User: The target is a Rieske (2Fe-2S) protein from Actinomycetes: MTTGTPTVQATKRVHVGSEAEFEEGSRKIVEVDGKRVGVFKYRGKYRAYLNVCLHQGGPVCEGKYFPRTTAEVNDGGELIKEGSDFDSAHLVCPWHGWEYDLATGEHVADSSYALKKYTVTIEDGDVYVQQ

The starting design is a 76-residue minibinder: QNEYYRRMMAEELRRIAEMYRKEGGEEKSKEKISELEEIADKIESNELLDRAAGKIYADIVYDREDEAVEYFKSLQ

Computed backbone of the complex, before any changes:
Amino acid sequence: MTTGTPTVQATKRVHVGSEAEFEEGSRKIVEVDGKRVGVFKYRGKYRAYLNVCLHQGGPVCEGKYFPRTTAEVNDGGELIKEGSDFDSAHLVCPWHGWEYDLATGEHVADSSYALKKYTVTIEDGDVYVQQ
Amino acid sequence: QNEYYRRMMAEELRRIAEMYRKEGGEEKSKEKISELEEIADKIESNELLDRAAGKIYADIVYDREDEAVEYFKSLQ
Repeated sequence: MTTGTPTVQATKRVHVGSEAEFEEGSRKIVEVDGKRVGVFKYRGKYRAYLNVCLHQGGPVCEGKYFPRTTAEVNDGGELIKEGSDFDSAHLVCPWHGWEYDLATGEHVADSSYALKKYTVTIEDGDVYVQQ
Repeated sequence: QNEYYRRMMAEELRRIAEMYRKEGGEEKSKEKISELEEIADKIESNELLDRAAGKIYADIVYDREDEAVEYFKSLQ
């Protein structure tokens, strides 16, 4: 009995740059299989997302992002603590202001919307991205 | 800047159509390929309102192609 051999397509990796030259809090836009992908370094962690907003296709990865302002309140609504949560920065699409959690790619108001994730790998001090 | 993004969207839709040609051959995916190329042409030639073009494009890219094509047809 012969079974069909699946065609194995090699996973294409795109070289983004050296880790040493990737500034904290910066992003780089690279092309992966013809698609524009944003690669972010935030708090020493790398994240990569498709540069297409779920709303109307805007260049979401070219938007601003910064730590989310946090507030802790008691049951009476009184502010107890205010600060910044550096692990939960929001990426804001420059077209219509849709906001996504940078760590997860999820839309902050409705997590059923999520940016397509790309895998970031570090090899010998270099940063690579692939789908 | 709108013209730049219209060309970018059209290019990606045409790339998706080409993926269908390679995967199943033009005969298997003829209607889908034709629809994607028609949408790409109309986006690039500015024949759709900006919000409609953007919504159709985003839906296709995020694998909601049937919804996108249905919406596109409702505008024709």

Where do they meet?

Reply: Binder helix 1 lies against target Gly34, Lys35, Arg36, Pro59 and Trp95. Helix 3 covers target Leu50 and the loop from Val52 to Gly57, reaching Leu115 and Lys116. All structures and binding effects here are computed, with none tested by experiment.

User: What does A58S do in binder helix 3?

Reply: It is predicted to be strongly damaging. Ala58 rests against target Gln56, whereas serine only grazes that loop. Its hydroxyl may be poorly suited to a spot that offers it no hydrogen bond.

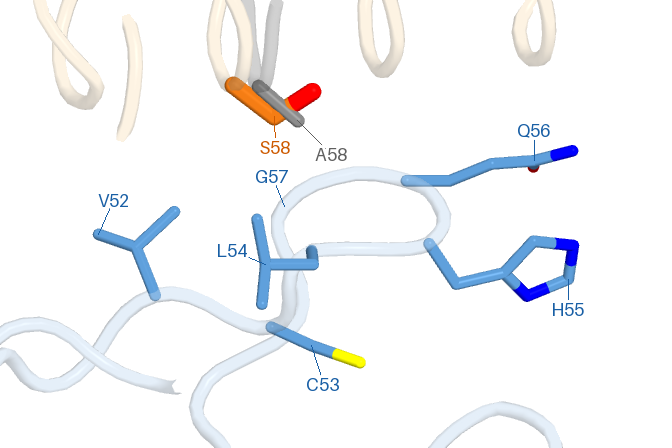
Binder edit A58S, with the old side chain gray, the new one orange, and target Val52 through Gly57 blue. Only one of the repeated predictions is pictured each time, with dashes for its possible hydrogen bonds; the text follows the consensus of the predictions, so the two can differ.

User: And G54S, one turn earlier?

Reply: This mutant is predicted to be tolerated, about level with the start, which remains the running best. Gly54 skims target Gln56 and Gly57, while serine meets target Trp95. The binder shifts, and its Lys55 gains a backbone hydrogen bond to target Gln56 as its Tyr5 leaves target Pro59 and Trp95. Gains and losses may cancel.

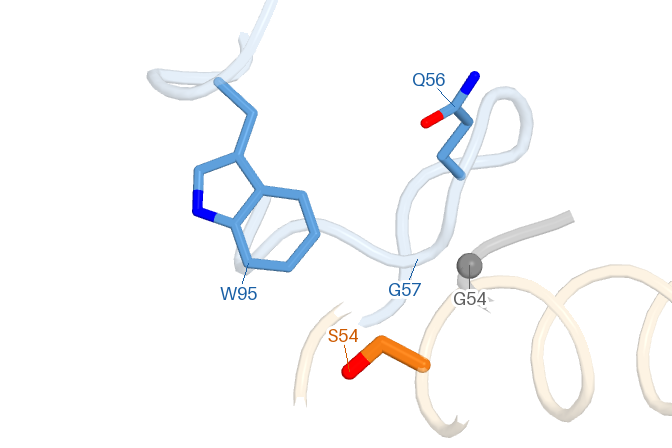
G54S beside target Gln56, Gly57 and Trp95.

User: What about Y62L with R64Y?

Reply: The pair is predicted to be severely damaging. Binder Tyr62, in helix 3, nestles among target Leu50, Val52, Leu54, Leu115 and Lys116 and hydrogen-bonds to the Val52 backbone. Arg64, in the following loop, hardly reaches the target. The mutant cannot be placed reliably, so the lost tyrosine is only a suspect.

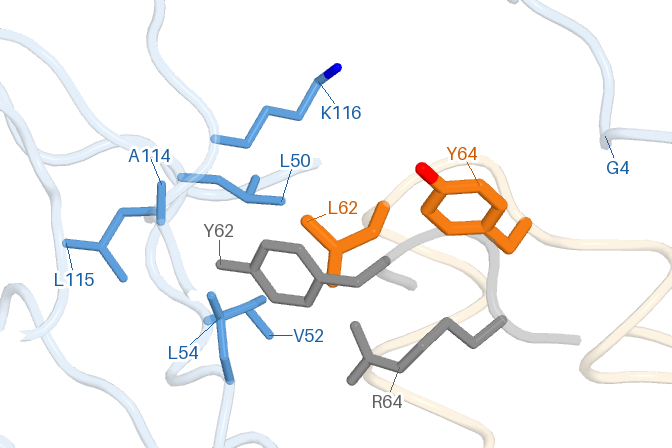
Y62L and R64Y with target residues including Leu50, Val52, Leu54 and Lys116.

User: How does Y62N fare?

Reply: It is predicted to be highly damaging. The binder docks differently, with Asn62 hydrogen-bonding to the backbone of target Ala114. A small amide probably cannot cover the nonpolar patch beneath the tyrosine ring.

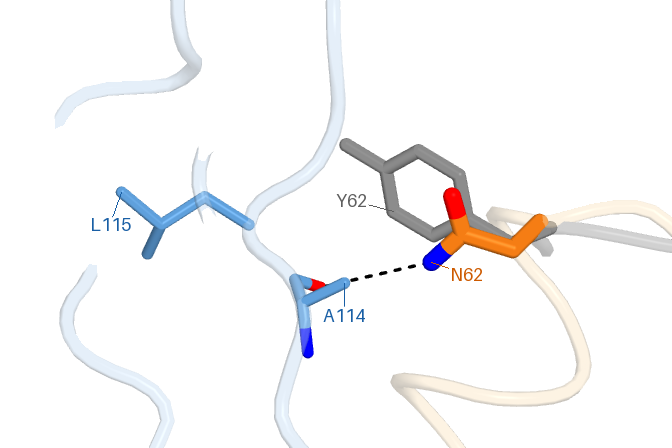
Y62N near target Ala114 and Leu115, with the binders superimposed.

User: And G54I together with Y62I?

Reply: Together they are predicted to be very damaging, and no dependable binding arrangement emerges. Isoleucine lacks the ring and hydroxyl of binder Tyr62 and adds bulk where binder Gly54 approaches the target loop. Either could matter.

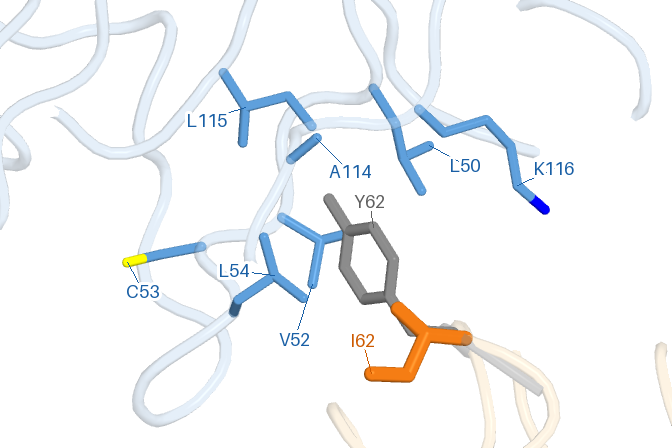
Y62I overlaid on the running best, near target Leu50, Val52, Leu54 and Leu115.

User: What comes of Y5Q in helix 1 with V61M in helix 3?

Reply: This mutant is predicted to be advantageous, and both edits enter the running best. Binder Val61 touched only target Val52; Met61 also lies against target Lys35 and hydrogen-bonds to it through its own backbone. Gln5 keeps the tyrosine's contact with target Trp95 but not Pro59, while binder Met8 now meets both. Methionine's reach may help, though this mutant cannot separate the edits.

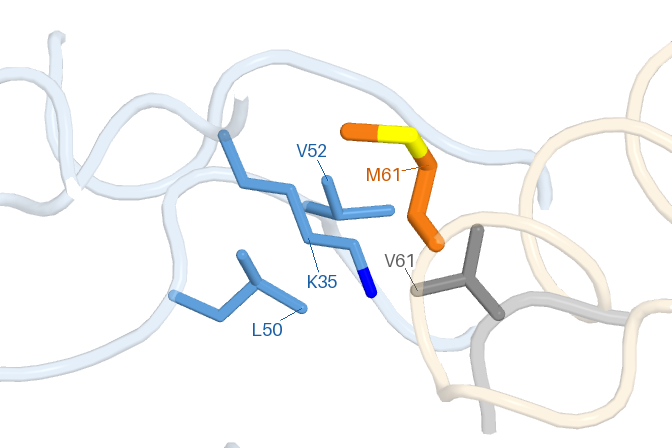
V61M with target Lys35, Leu50 and Val52.

User: What about R15D with D63E?

Reply: The combination is predicted to be severely damaging. In the running best, binder Arg15 on helix 1 leans on target Glu31 and Gly34, and binder Asp63, in a loop, forms salt bridges with target Lys35 and Lys116. The mutant's placement is uncertain. Asp15 might repel Glu31, or the longer Glu63 might fit the lysines poorly.

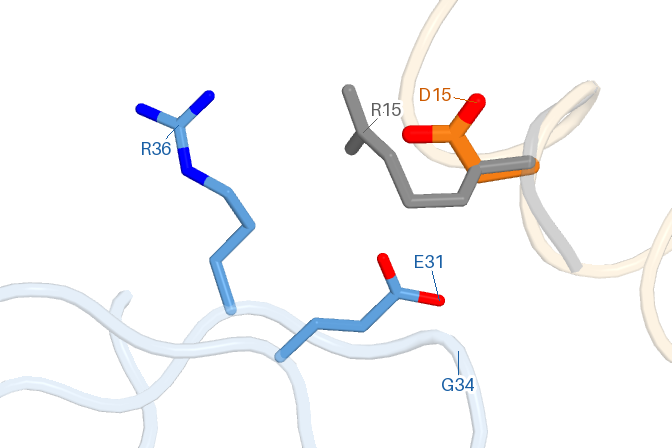
R15D overlaid on the running best, beside target Glu31, Gly34 and Arg36.

User: What does M61V do?

Reply: Restoring valine is predicted to be strongly damaging. It touches target Leu50 and Val52 but loses Lys35, and as the binder shifts, its Met8 leaves target Pro59 and Trp95. This isolates a benefit of methionine, probably its ability to span from Val52 to Lys35.

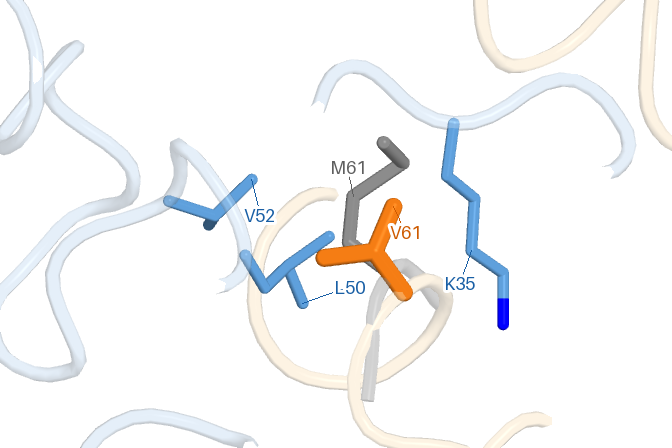
M61V among target Lys35, Leu50 and Val52.

User: And Q5Y with G54T?

Reply: These edits are predicted to be highly damaging. Thr54 hydrogen-bonds to the target Gln56 backbone and meets target Trp95, but the binder moves, and its residues 5, 8 and 9 all lose that tryptophan. The new contacts apparently fail to make up for those lost by helix 1.

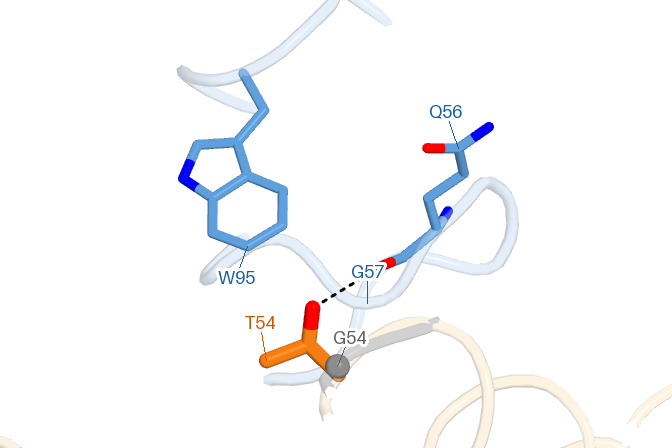
G54T near target Gln56, Gly57 and Trp95, with the binders superimposed.

User: How about Y62W?

Reply: Tryptophan is predicted to be damaging. It still covers target Leu50, Leu54, Leu115 and Lys116, but loses both the packing and the hydrogen bond at Val52. An aromatic ring seems to do only part of tyrosine's job.

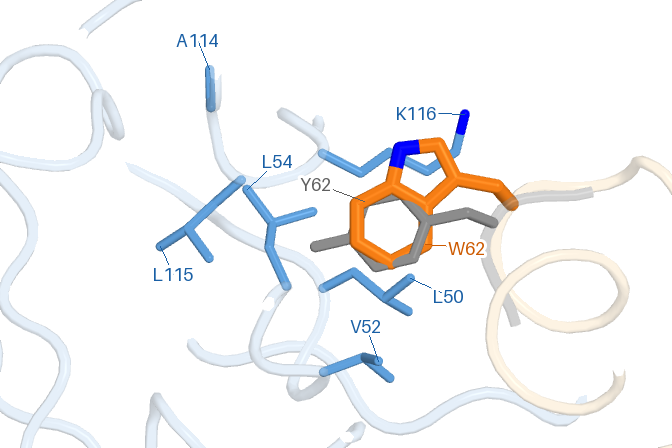
Y62W with target Leu50, Val52, Leu54, Leu115 and Lys116.

User: What happens with M61R and Y62L?

Reply: The mutant is predicted to be very damaging. Both new side chains retain only target Val52, so position 61 loses its link to target Lys35 and position 62 most of its patch. Arginine's charge may also be unwelcome near the target's lysines.

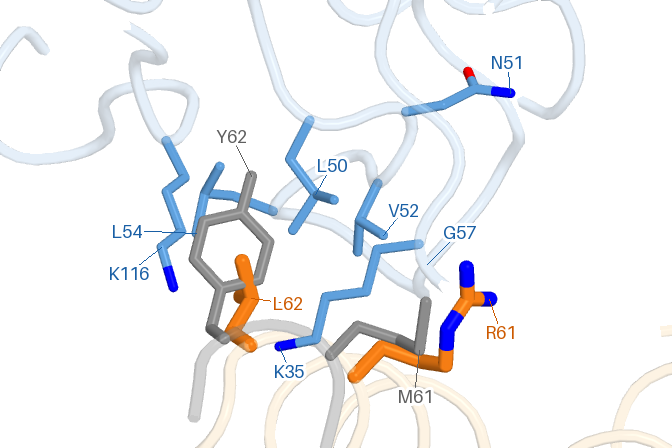
M61R and Y62L with target residues including Lys35, Leu50, Val52 and Lys116.

User: And Y57R, in helix 3?

Reply: Arginine there is predicted to be severely damaging. Binder Tyr57 lies against target Val52 and Gly57, a surface that plausibly suits a flat ring better than a flexible, charged chain. The modeled complex is too uncertain to assign new contacts.

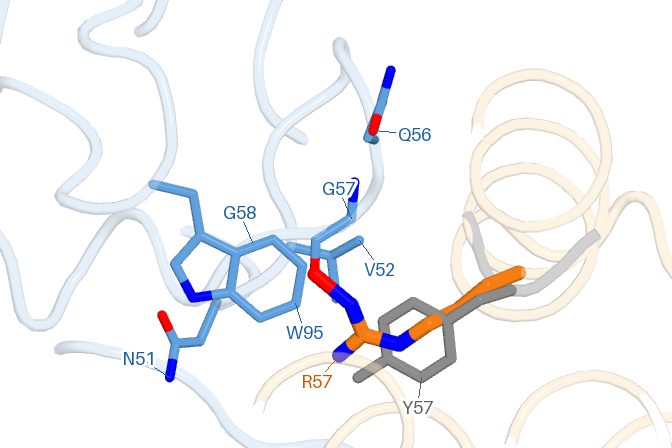
Y57R near target Val52, Gln56, Gly57 and Trp95.

User: What about M8L with D63K?

Reply: This pairing is predicted to be damaging. Leu8 gives up methionine's contacts with target Pro59 and Trp95. Lys63 replaces aspartate's salt bridges with a positive charge near target Lys35. Lost packing and repulsion could both contribute.

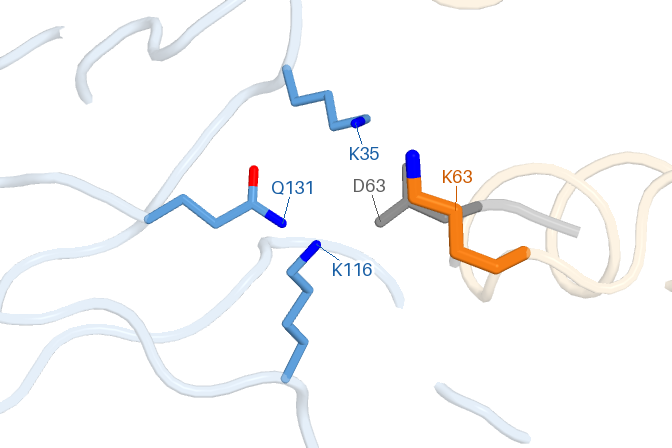
D63K with target Lys35, Lys116 and Gln131.

User: How do E23F in helix 1 and R51K in helix 3 fare?

Reply: They are predicted to be strongly damaging. Binder Glu23 pairs with target Lys12, whereas phenylalanine finds no lasting partner. Position 51 only brushes target Gln56 either way, and binder Met8 and Met9 lose target Trp95. The missing salt bridge is a plausible cause, but is not isolated.

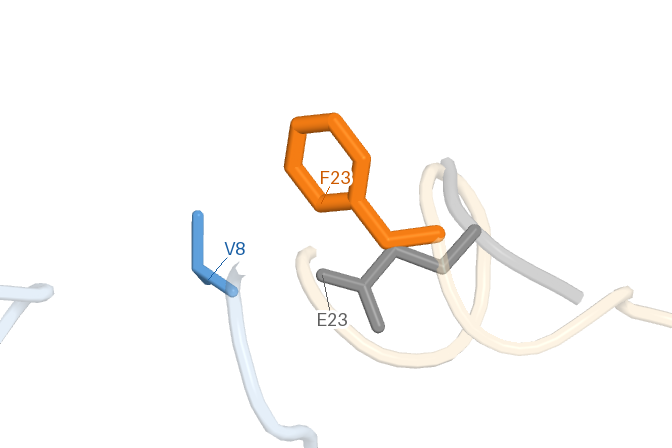
E23F near target Val8, with the binders superimposed.

User: And D63L?

Reply: It is predicted to be highly damaging. Leucine cannot form the salt bridges to target Lys35 and Lys116 and makes no stable contact instead. The binder shifts, taking its Gln5 and Met8 off target Trp95, which suggests that Asp63 helps position the whole interface.

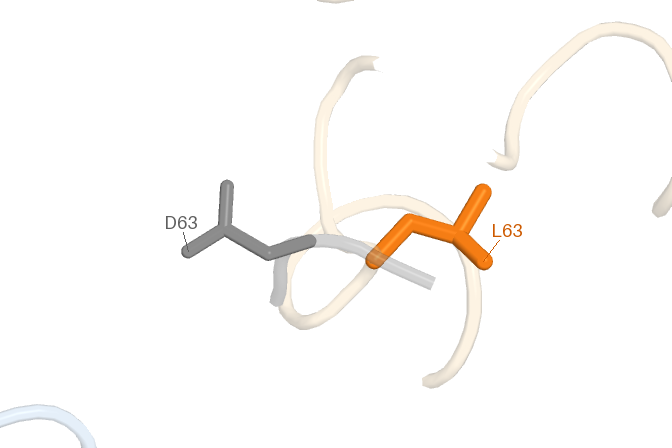
D63L with the binders superimposed and no target residue near enough to draw.

User: What does Y62N do in the current running best?

Reply: Here it is predicted to be damaging. Asn62 merely skims target Leu50 and Lys116, without tyrosine's broad packing or its hydrogen bond to target Val52. A new hydrogen bond from binder Asp63 to target Gln131 apparently does not compensate.

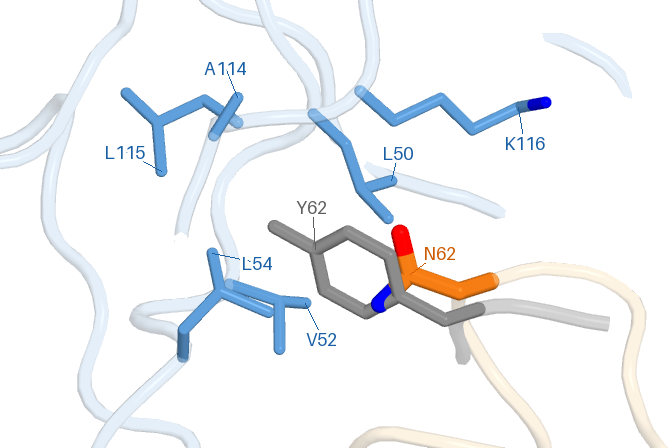
Y62N beside target Leu50, Val52, Leu54, Leu115 and Lys116.

User: How about A58I?

Reply: Isoleucine is predicted to be strongly advantageous, and this mutant becomes the running best. Ala58 only grazed target Val52, Cys53 and Gly57, while Ile58 settles against Leu54, Gln56 and Gly57. The larger nonpolar side chain probably fills space along this loop that neither alanine nor serine can.

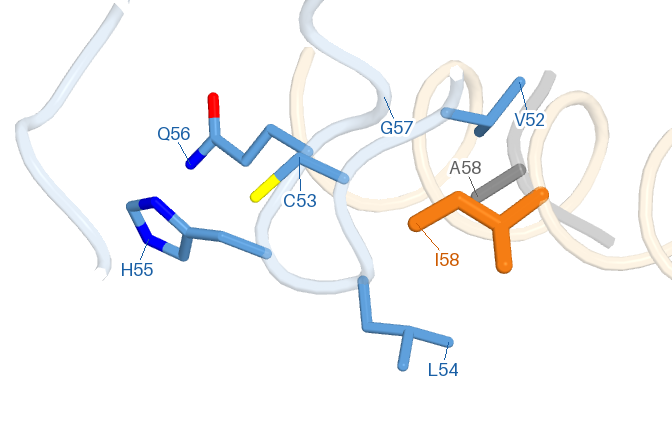
A58I beside target Val52 through Gly57.

User: And E12Q with I58A?

Reply: That mutant is predicted to be very damaging. On helix 1, Gln12 trades glutamate's salt bridge with target Arg36 for a hydrogen bond to the target Gly34 backbone, and binder Arg15 loses its packing nearby. Ala58 again scarcely reaches the loop. This fits a benefit from isoleucine, though E12Q may share the cost.

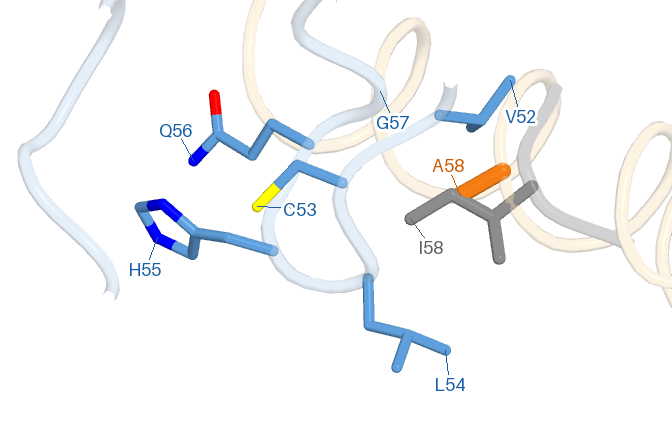
I58A beside target Val52 through Gly57.

User: Which design is best overall?

Reply: The one carrying Y5Q, A58I and V61M, predicted to be far better than the start, with a confidently modeled interface: QNEYQRRMMAEELRRIAEMYRKEGGEEKSKEKISELEEIADKIESNELLDRAAGKIYIDIMYDREDEAVEYFKSLQ

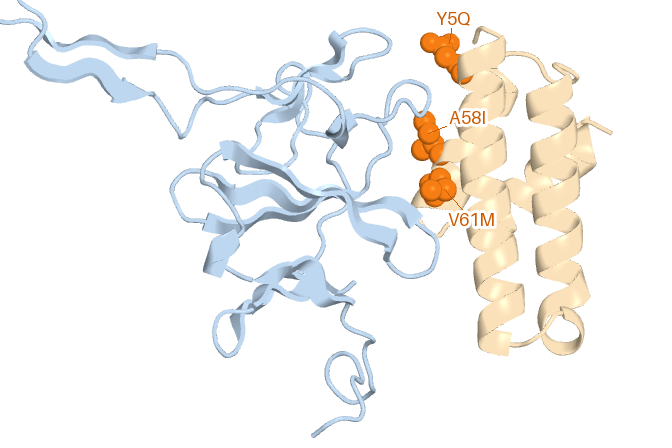
The final complex, with the target pale blue, the binder pale orange, and binder Gln5, Ile58 and Met61 side chains as orange spheres.

User: What does this target want from a binder?

Reply: The predictions favor a largely nonpolar helix 3. Tyr62 supplies a ring for the patch around target Leu50 and a hydrogen bond to the Val52 backbone. Aromatic Tyr57 and bulky Ile58 cover the loop around target Gly57, and long, flexible Met61 reaches target Lys35.

Around this core they favor acidic binder residues, most clearly Asp63 facing target Lys35 and Lys116. Support for Glu12 facing target Arg36, Glu23 facing target Lys12, and Met8 and Met9 against target Trp95 is less direct.

They disfavor replacing either interface tyrosine of helix 3, small residues at binder position 58, valine at 61, and removing the negative charge at 63.